The target is a lipoprotein from Pseudomonadota, or possibly one domain of it: MRLATIALATALASGCLPARAMPSTFGPVIGNALLCRSHLDNRYFHDYLTTNFAPAYKREGGAYWFKVDATLWGAEVKEVMVSDDSSERVFIGALTESTPEELEAAIRAASGGAFKVADASRFPLRVSNRGSTIAYMNDKSKIYCSKFKSLPVR

The starting design is a 91-residue minibinder: MSIFDFVEQYLKDNGIEDITILAEDDDSRTFGFDARGKYFKLFVLSDDDGNQLAALWMSPSEDPQPELIAFYEGDVDIDIIVAIYERYIKN

The two are predicted to dock like this:
């Protein structure tokens, strides 16, 4: 009885993690950042990804790019990008092979987050109530969170 | 006039032409338009539960990858729409 319980608990812990390279904190740290639910800054995310995976493999489009072999919300994530200091833009993003519909369904099932359709054309956009954006291009979904100042009060 | 009708008319009054409705339902509408050599997508939400949002994406005219450049959650009224236009679209 207790041996089966220990085995089940071990299996659940192992079953919630993808390949051995993914830390157990990846969902709370990176996933929440992508959903605009994190107050941590880009220096933290850069150092987190460097320490837990590998140094950024390129700088492109105003971002450091990281190869990860990880799962978020049950979807495979191969790359994460974290804005560099080349502009005023502050963002974190991830690429997945899921469609926008599949990714949104996965997020809703895992975290209860919901998105509204902001563009129904061949370049779809979805946006959450916190500003997290799902875009689609070249058979990949990109989910990202941008930081910006609120509009001034009138 | 609804907030959605106001937004469309305000953009037209400010010289924005060929506005496309990119998505809509009972509670939200997204306006697509060109300005200053860029493409903008303005999403406005106002539902019966009092939830209101405005979000603005911008693409370079040669790059379809949109960037979220403004987001406001709260009481979205005409003053907020005017502020978004003046800060991000007009300039």
């Amino acid at each position: 009885m207790r041996l089966a319980t220990i085995a089940l608990a071990t299996a659940l812990a192992s079953g919630c993690l993808p390949a051995r390279a993914m830390p157990s904190t990846f969902g709370p740290v990176i996933g929440n950042a992508l959903l605009c639910r994190s107050h941590l800054d880009n220096r933290y995310f850069h150092d987190y990804l460097t320490t837990n995976f590998a140094p950024a493999y390129k700088r492109e489009g105003g971002a450091y790019w990281f190869k990860v072999d990880a799962t978020l919300w049950g979807a495979e994530v191969k790359e994460v990008m974290v804005s560099d200091d080349s502009s005023e833009r502050v963002f974190i993003g991830a690429l997945t092979e899921s469609t926008p519909e599949e990714l949104e369904a996965a997020i809703r099932a895992a975290s209860g987050g919901a998105f509204k359709v902001a563009d129904a054309s061949r370049f779809p956009l979805r946006v959450s109530n916190r500003g997290s954006t799902i875009a689609y291009m070249n058979d990949k979904s990109k989910i990202y969170c941008s930081k910006f100042k609120s509009l001034p009060v009138r | 006039m609804s907030i959605f009708d106001f937004v469309e008319q305000y953009l037209k009054d400010n010289g924005i032409e060929d506005i496309t409705i990119l998505a809509e339902d009972d509670d939200s509408r997204t306006f697509g338009f060109d300005a200053r050599g860029k493409y903008f997508k303005l999403f406005v939400l106002s539902d019966d539960d009092g939830n209101q949002l405005a979000a603005l994406w911008m693409s370079p005219s040669e790059d379809p990858q949109p960037e979220l450049i403004a987001f406001y959650e709260g009481d979205v009224d005409i003053d907020i729409i005017v502020a978004i236009y003046e800060r991000y679209i007009k300039n």

The site is mostly a surface of beta strands. The target offers nonpolar and aromatic side chains there, including Ala118, Leu125, Val127, Tyr144 and Phe148, alongside the charged Arg89, Lys116, Asp119 and Arg130.

All structures, and all verdicts on whether a change helps or hurts binding, are computed rather than measured. Each mutant is made from and compared with the parent, the best design so far.

## Mutant 1: W57E

With W57E in place, predicted binding is far weaker than the parent's. Trp57, on the binder's fourth strand, lies against target Ala118, Leu125 and Val127 and hydrogen bonds to Thr133. The mutant cannot be placed reliably on the target, so its contacts are unknown. Still, a charged carboxylate seems a poor substitute for a broad ring on this greasy patch. Trp57 stays.

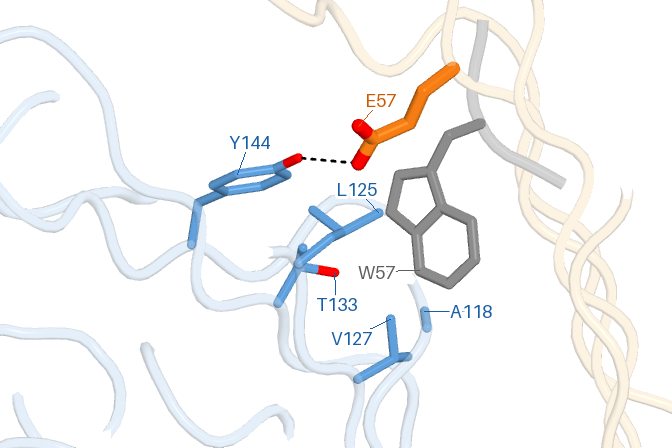
W57E near target Ala118, Leu125, Val127 and Thr133, with the old side chain gray, the new one orange and target residues blue. In every panel, a dashed line is a polar contact in that particular model; the text goes by what most predictions agree on, which may be fewer bonds.

## Mutant 2: E67A and Y72F

Between the parent and the E67A, Y72F mutant, neither is predicted to be the better binder. On the binder's fifth strand, Ala67 gives up glutamate's salt bridge to target Arg89, while Phe72 keeps tyrosine's contact with target Leu151 and adds Arg154. The changes may each matter little, or they may cancel. Neither is kept.

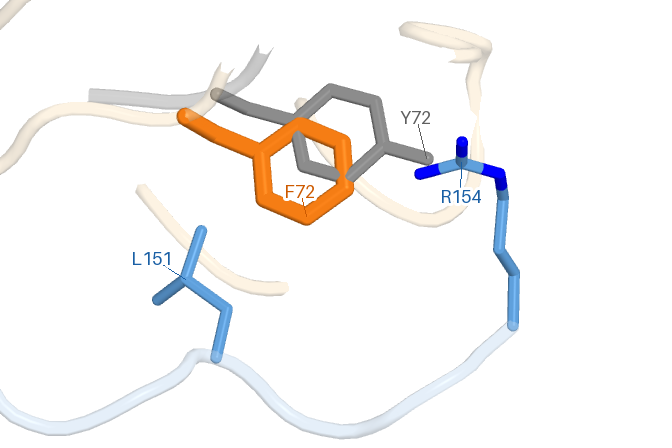
Y72F beside target Leu151 and Arg154.

## Mutant 3: F71W

F71W, on the binder's fifth strand, is predicted to disfavor binding. Phe71 touches target Arg130, Gly131 and Phe148, and tryptophan extends that reach to Val127 and Asn129. More contact need not mean a better fit, and the larger ring may sit awkwardly against the target's loop. The parent stands.

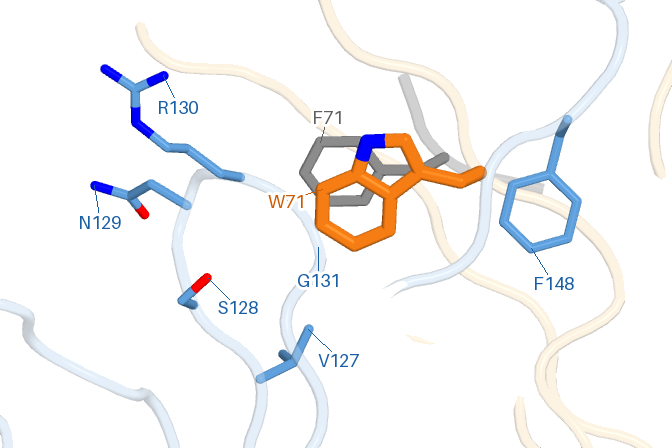
F71W among target Val127, Asn129, Arg130, Gly131 and Phe148.

## Mutant 4: L68P and F71V

L68P and F71V together give a binder expected to be tighter than the parent. On the fifth strand, binder Leu68 touches target Gly131 and Phe148 and makes a backbone hydrogen bond to Tyr144; proline instead rests against Tyr144. Binder Val71 retains only Phe148 of phenylalanine's target partners, and binder Leu53 gains contact with target Gly131.

Smaller side chains may let this strand settle more comfortably, though neither change can be credited alone. Both carry forward.

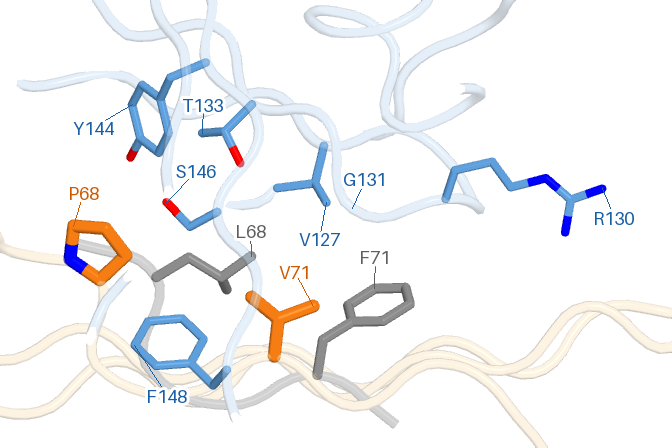
L68P and F71V with target Arg130, Gly131, Tyr144 and Phe148.

## Mutant 5: I84W

The I84W mutant is predicted to bind more avidly than the parent. Ile84, on the binder's second helix, touches target Leu151, whereas tryptophan has no consistent target partner in this model. Elsewhere, binder Pro66 gains target Leu125 and binder Tyr72 loses Leu151. These contacts do not readily explain the gain. Trp84 joins the parent.

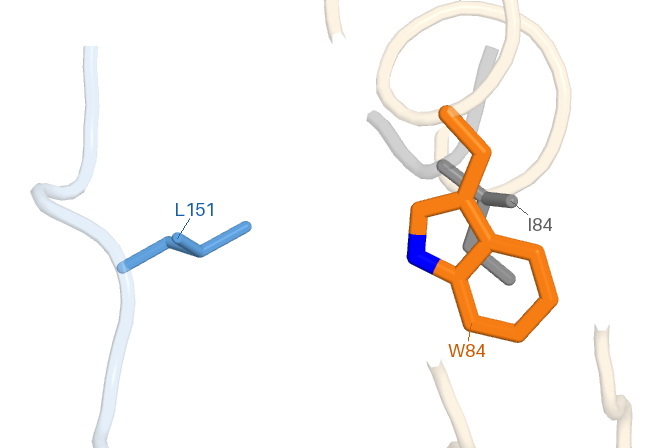
I84W near target Leu151.

## Mutant 6: F43W

The computed effect of F43W is strongly unfavorable for binding. Phe43, on the binder's third strand, fits against target Lys116, Ala118 and Val127. Tryptophan loses Lys116, and binder Glu73 no longer leans on target Arg130. The bulkier ring may disturb a close fit, with effects beyond its own position. Phe43 stays.

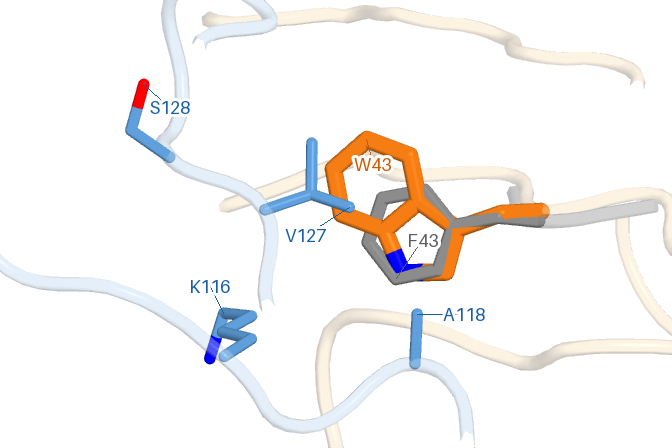
F43W beside target Lys116, Ala118 and Val127.

## Mutant 7: K41I and Y88F

With K41I and Y88F in place, predicted binding is about the same as the parent's. Lys41, on the binder's third strand, forms a salt bridge with target Asp119, while isoleucine only grazes Asp119 and Leu125. Position 88, on the second helix, has no lasting target contact with either ring. The bridge looks dispensable here, although a new contact between binder Gln65 and target Phe123 may compensate. Neither change is kept.

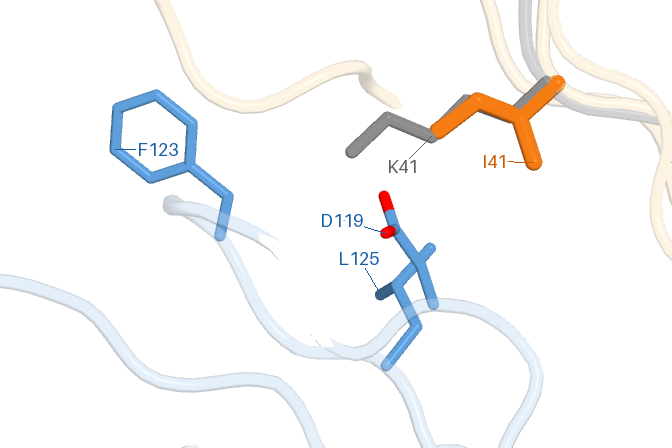
K41I near target Asp119, Phe123 and Leu125.

## Mutant 8: W57R and A70L

Of the parent and the W57R, A70L mutant, the parent is by far the better predicted binder. Binder Trp57 now covers target Leu125 and Val127 and hydrogen bonds to Tyr144. Arginine keeps Leu125, loses Val127 and bonds to Thr133 instead. On the binder's fifth strand, Leu70 presses on target Phe148, which alanine only brushes.

Losing the aromatic face is a plausible cost, but added bulk at position 70 may share the blame. Both changes are dropped.

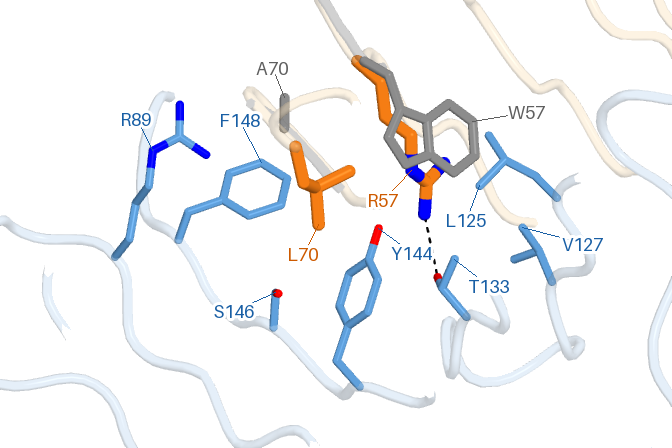
W57R and A70L with target Leu125, Val127, Thr133, Tyr144 and Phe148.

## Mutant 9: A70L and E73A

A70L and E73A, both on the binder's fifth strand, are together predicted to disfavor binding. Leu70 reaches target Arg89 and Phe148, while Ala73 trades glutamate's salt bridge with target Arg130 for contact with Phe148. The binder shifts on the target, and its Gln65, Pro66 and Pro68 lose packing contacts. Leucine may act as a wedge where alanine fits easily, though the pair does not isolate that effect. The parent stands.

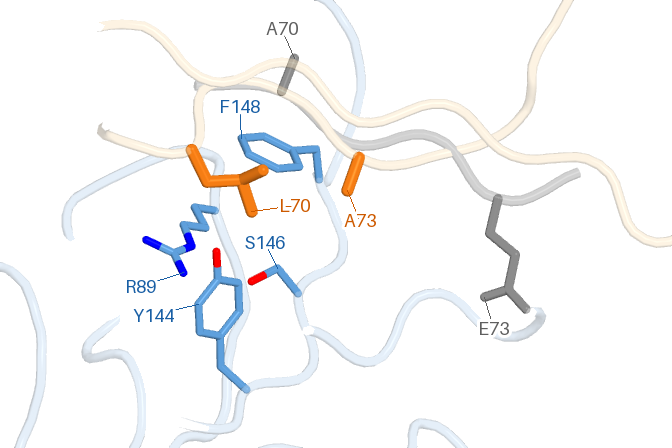
E73A and A70L near target Arg89, Tyr144 and Phe148, with the old binder laid onto the new pose.

## Mutant 10: D63P

D63P gives a binder expected to be much looser than the parent. Asp63 sits in a binder loop without a consistent target partner. Proline touches target Gly61, but its neighbors rearrange: binder Gln65 loses target Met137, and binder Pro66 leaves target Leu125 for Met137 and Tyr144. Proline restricts the backbone and may force a less suitable loop shape. Asp63 stays.

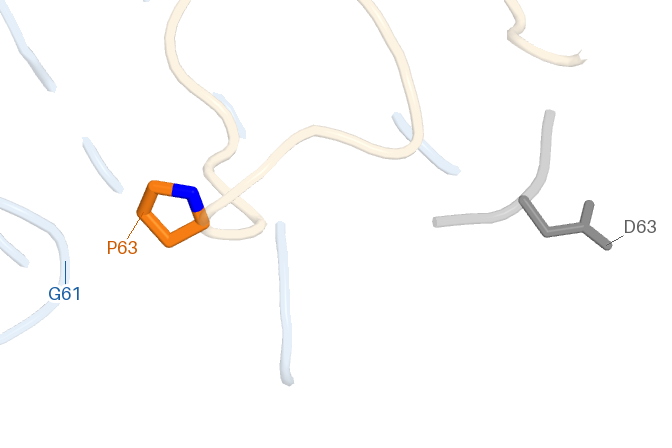
D63P near target Gly61, with the old binder laid onto the new pose.

## Mutant 11: A70I

The A70I mutant is predicted to bind far less avidly than the parent. Where alanine brushes target Phe148, isoleucine merely skims Tyr144, Ser146 and Phe148. Meanwhile, binder Val71 loses Phe148 and binder Pro66 loses target Leu125. This single change suggests that position 70 has little room, which also fits both mutants containing Leu70. Ala70 stays.

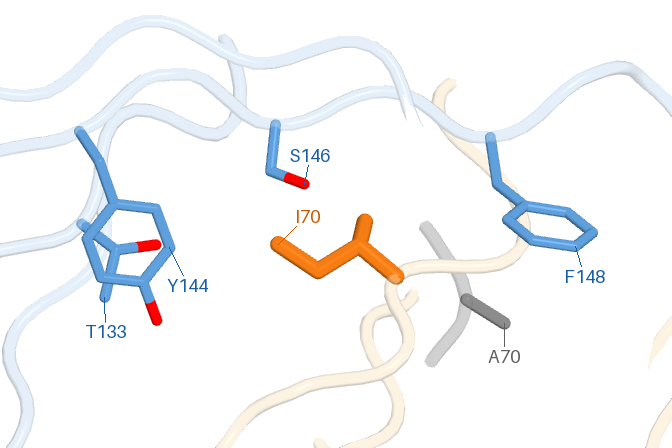
A70I beside target Tyr144, Ser146 and Phe148.

## Mutant 12: Q65N

The computed effect of Q65N on binding is neutral. At this binder loop position, both glutamine and the shorter asparagine touch target Met137, so either amide seems adequate. A backbone hydrogen bond appears between binder Leu22 and target Ala120 without evident benefit. The parent keeps Gln65.

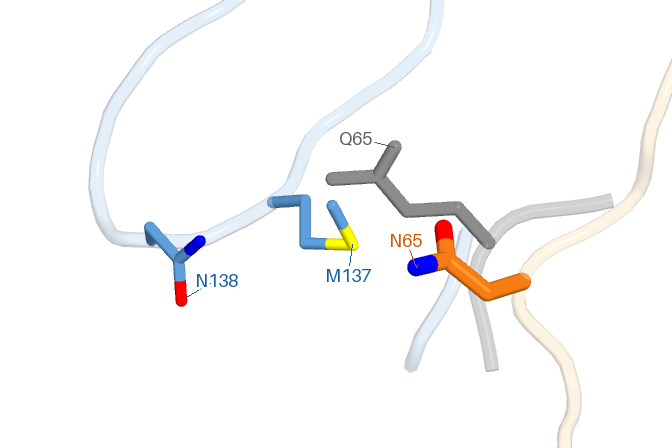
Q65N near target Met137 and Asn138.

## Mutant 13: P64N

With P64N in place, predicted binding is stronger than the parent's. This binder loop residue makes little contact itself: proline grazes target Met137, and asparagine grazes Phe123. Next door, however, binder Gln65 and Pro66 both settle against Phe123, and Gln65 hydrogen bonds to the backbone of target Tyr136.

Removing proline's constraint may let the loop fit better, outweighing a lost contact between binder Ala23 and target Val117. Asn64 carries forward.

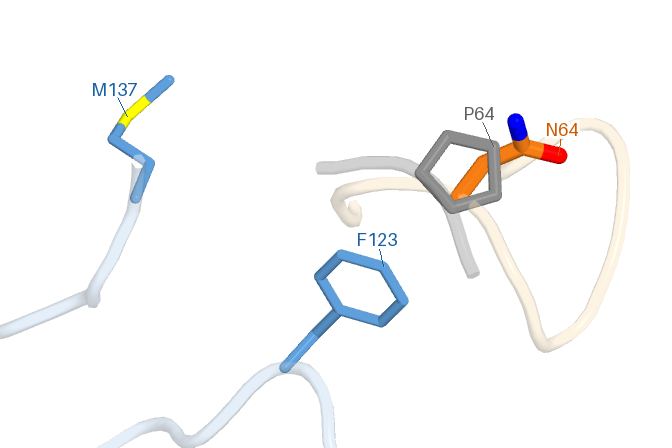
P64N with target Phe123 and Met137.

## Mutant 14: E73D

Between the parent and the E73D mutant, the prediction favors neither. Binder Glu73 forms a salt bridge with target Arg130, while the shorter aspartate makes no lasting target contact. The bridge apparently adds little, perhaps because water competes well for both charges. The parent is unchanged.

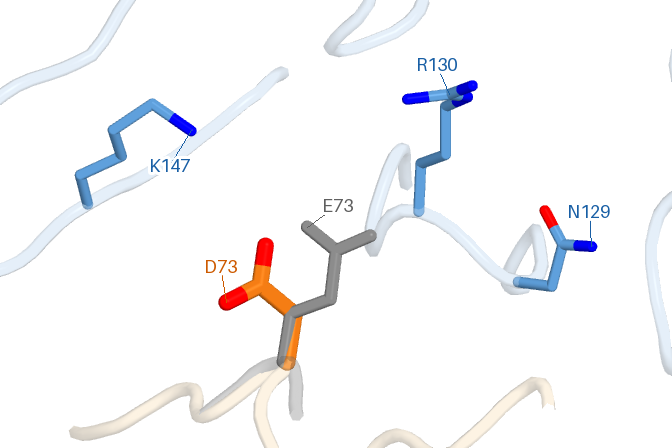
E73D near target Asn129, Arg130 and Lys147.

## Mutant 15: F43Y and E73V

F43Y and E73V together have a neutral influence on modelled binding. Binder Tyr43 holds target Ala118 and Val127 but loses Lys116, and binder Val73 gives up the salt bridge, only skimming target Asn129 and Arg130. Since tyrosine and tryptophan both lose Lys116, ring size seems the likelier explanation for the F43W result. Neither change is kept.

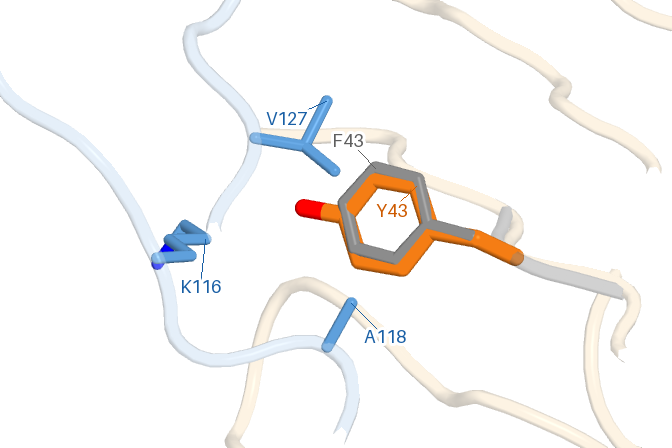
F43Y beside target Lys116, Ala118 and Val127.

## Mutant 16: W57Q

W57Q gives a binder expected to be looser than the parent. Glutamine preserves tryptophan's contact with target Leu125 and its hydrogen bond to Tyr144, but misses Val127. The binder's loop also loses its bond to target Tyr136 and its contact with Leu125. A hydrogen bond apparently cannot make up for the missing ring surface, and Trp57 stays.

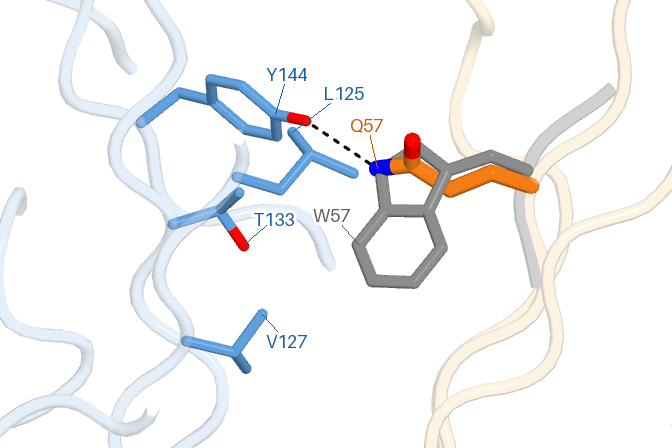
W57Q among target Leu125, Val127, Thr133 and Tyr144.

## What this target wants

The best design overall carries L68P, F71V, I84W and P64N: MSIFDFVEQYLKDNGIEDITILAEDDDSRTFGFDARGKYFKLFVLSDDDGNQLAALWMSPSEDNQPEPIAVYEGDVDIDIIVAWYERYIKN

It is predicted to bind far better than the start, and its interface is modelled with confidence. In this complex, binder Trp84 touches target Val153 and binder Asp63 pairs with target Arg122.

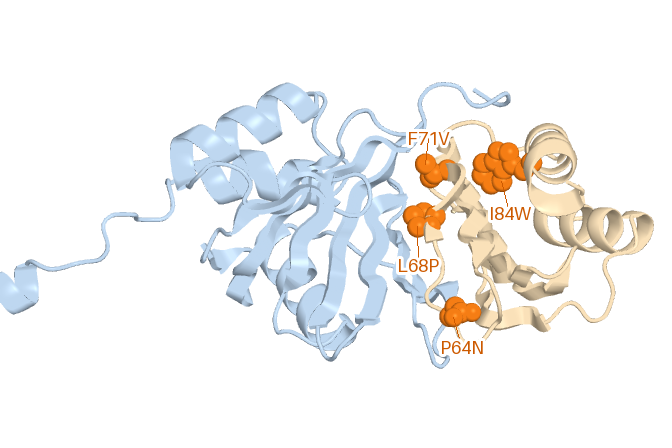
The final complex, with the target pale blue, the binder pale orange and side chains that differ from the start as orange spheres.

The predictions favor an aromatic center over target Ala118, Leu125 and Val127. That means tryptophan at binder position 57, where every charged or polar replacement tried fares worse, and a single ring at 43, where tryptophan appears too large.

Along the binder's fifth strand, near target Tyr144 and Phe148, they favor compact residues: Ala70, and Pro68 together with Val71. Extra bulk at 70 or 71 is best avoided, while the second helix benefits from tryptophan at 84. In the binder loop facing target Phe123, they favor Asp63 and Asn64 over proline at either position.

The salt bridges from binder Lys41, Glu67 and Glu73 look negotiable, since each is lost in a mutant with unchanged predicted binding. On this surface, the predictions favor a well-fitted shape more than those particular charge pairs.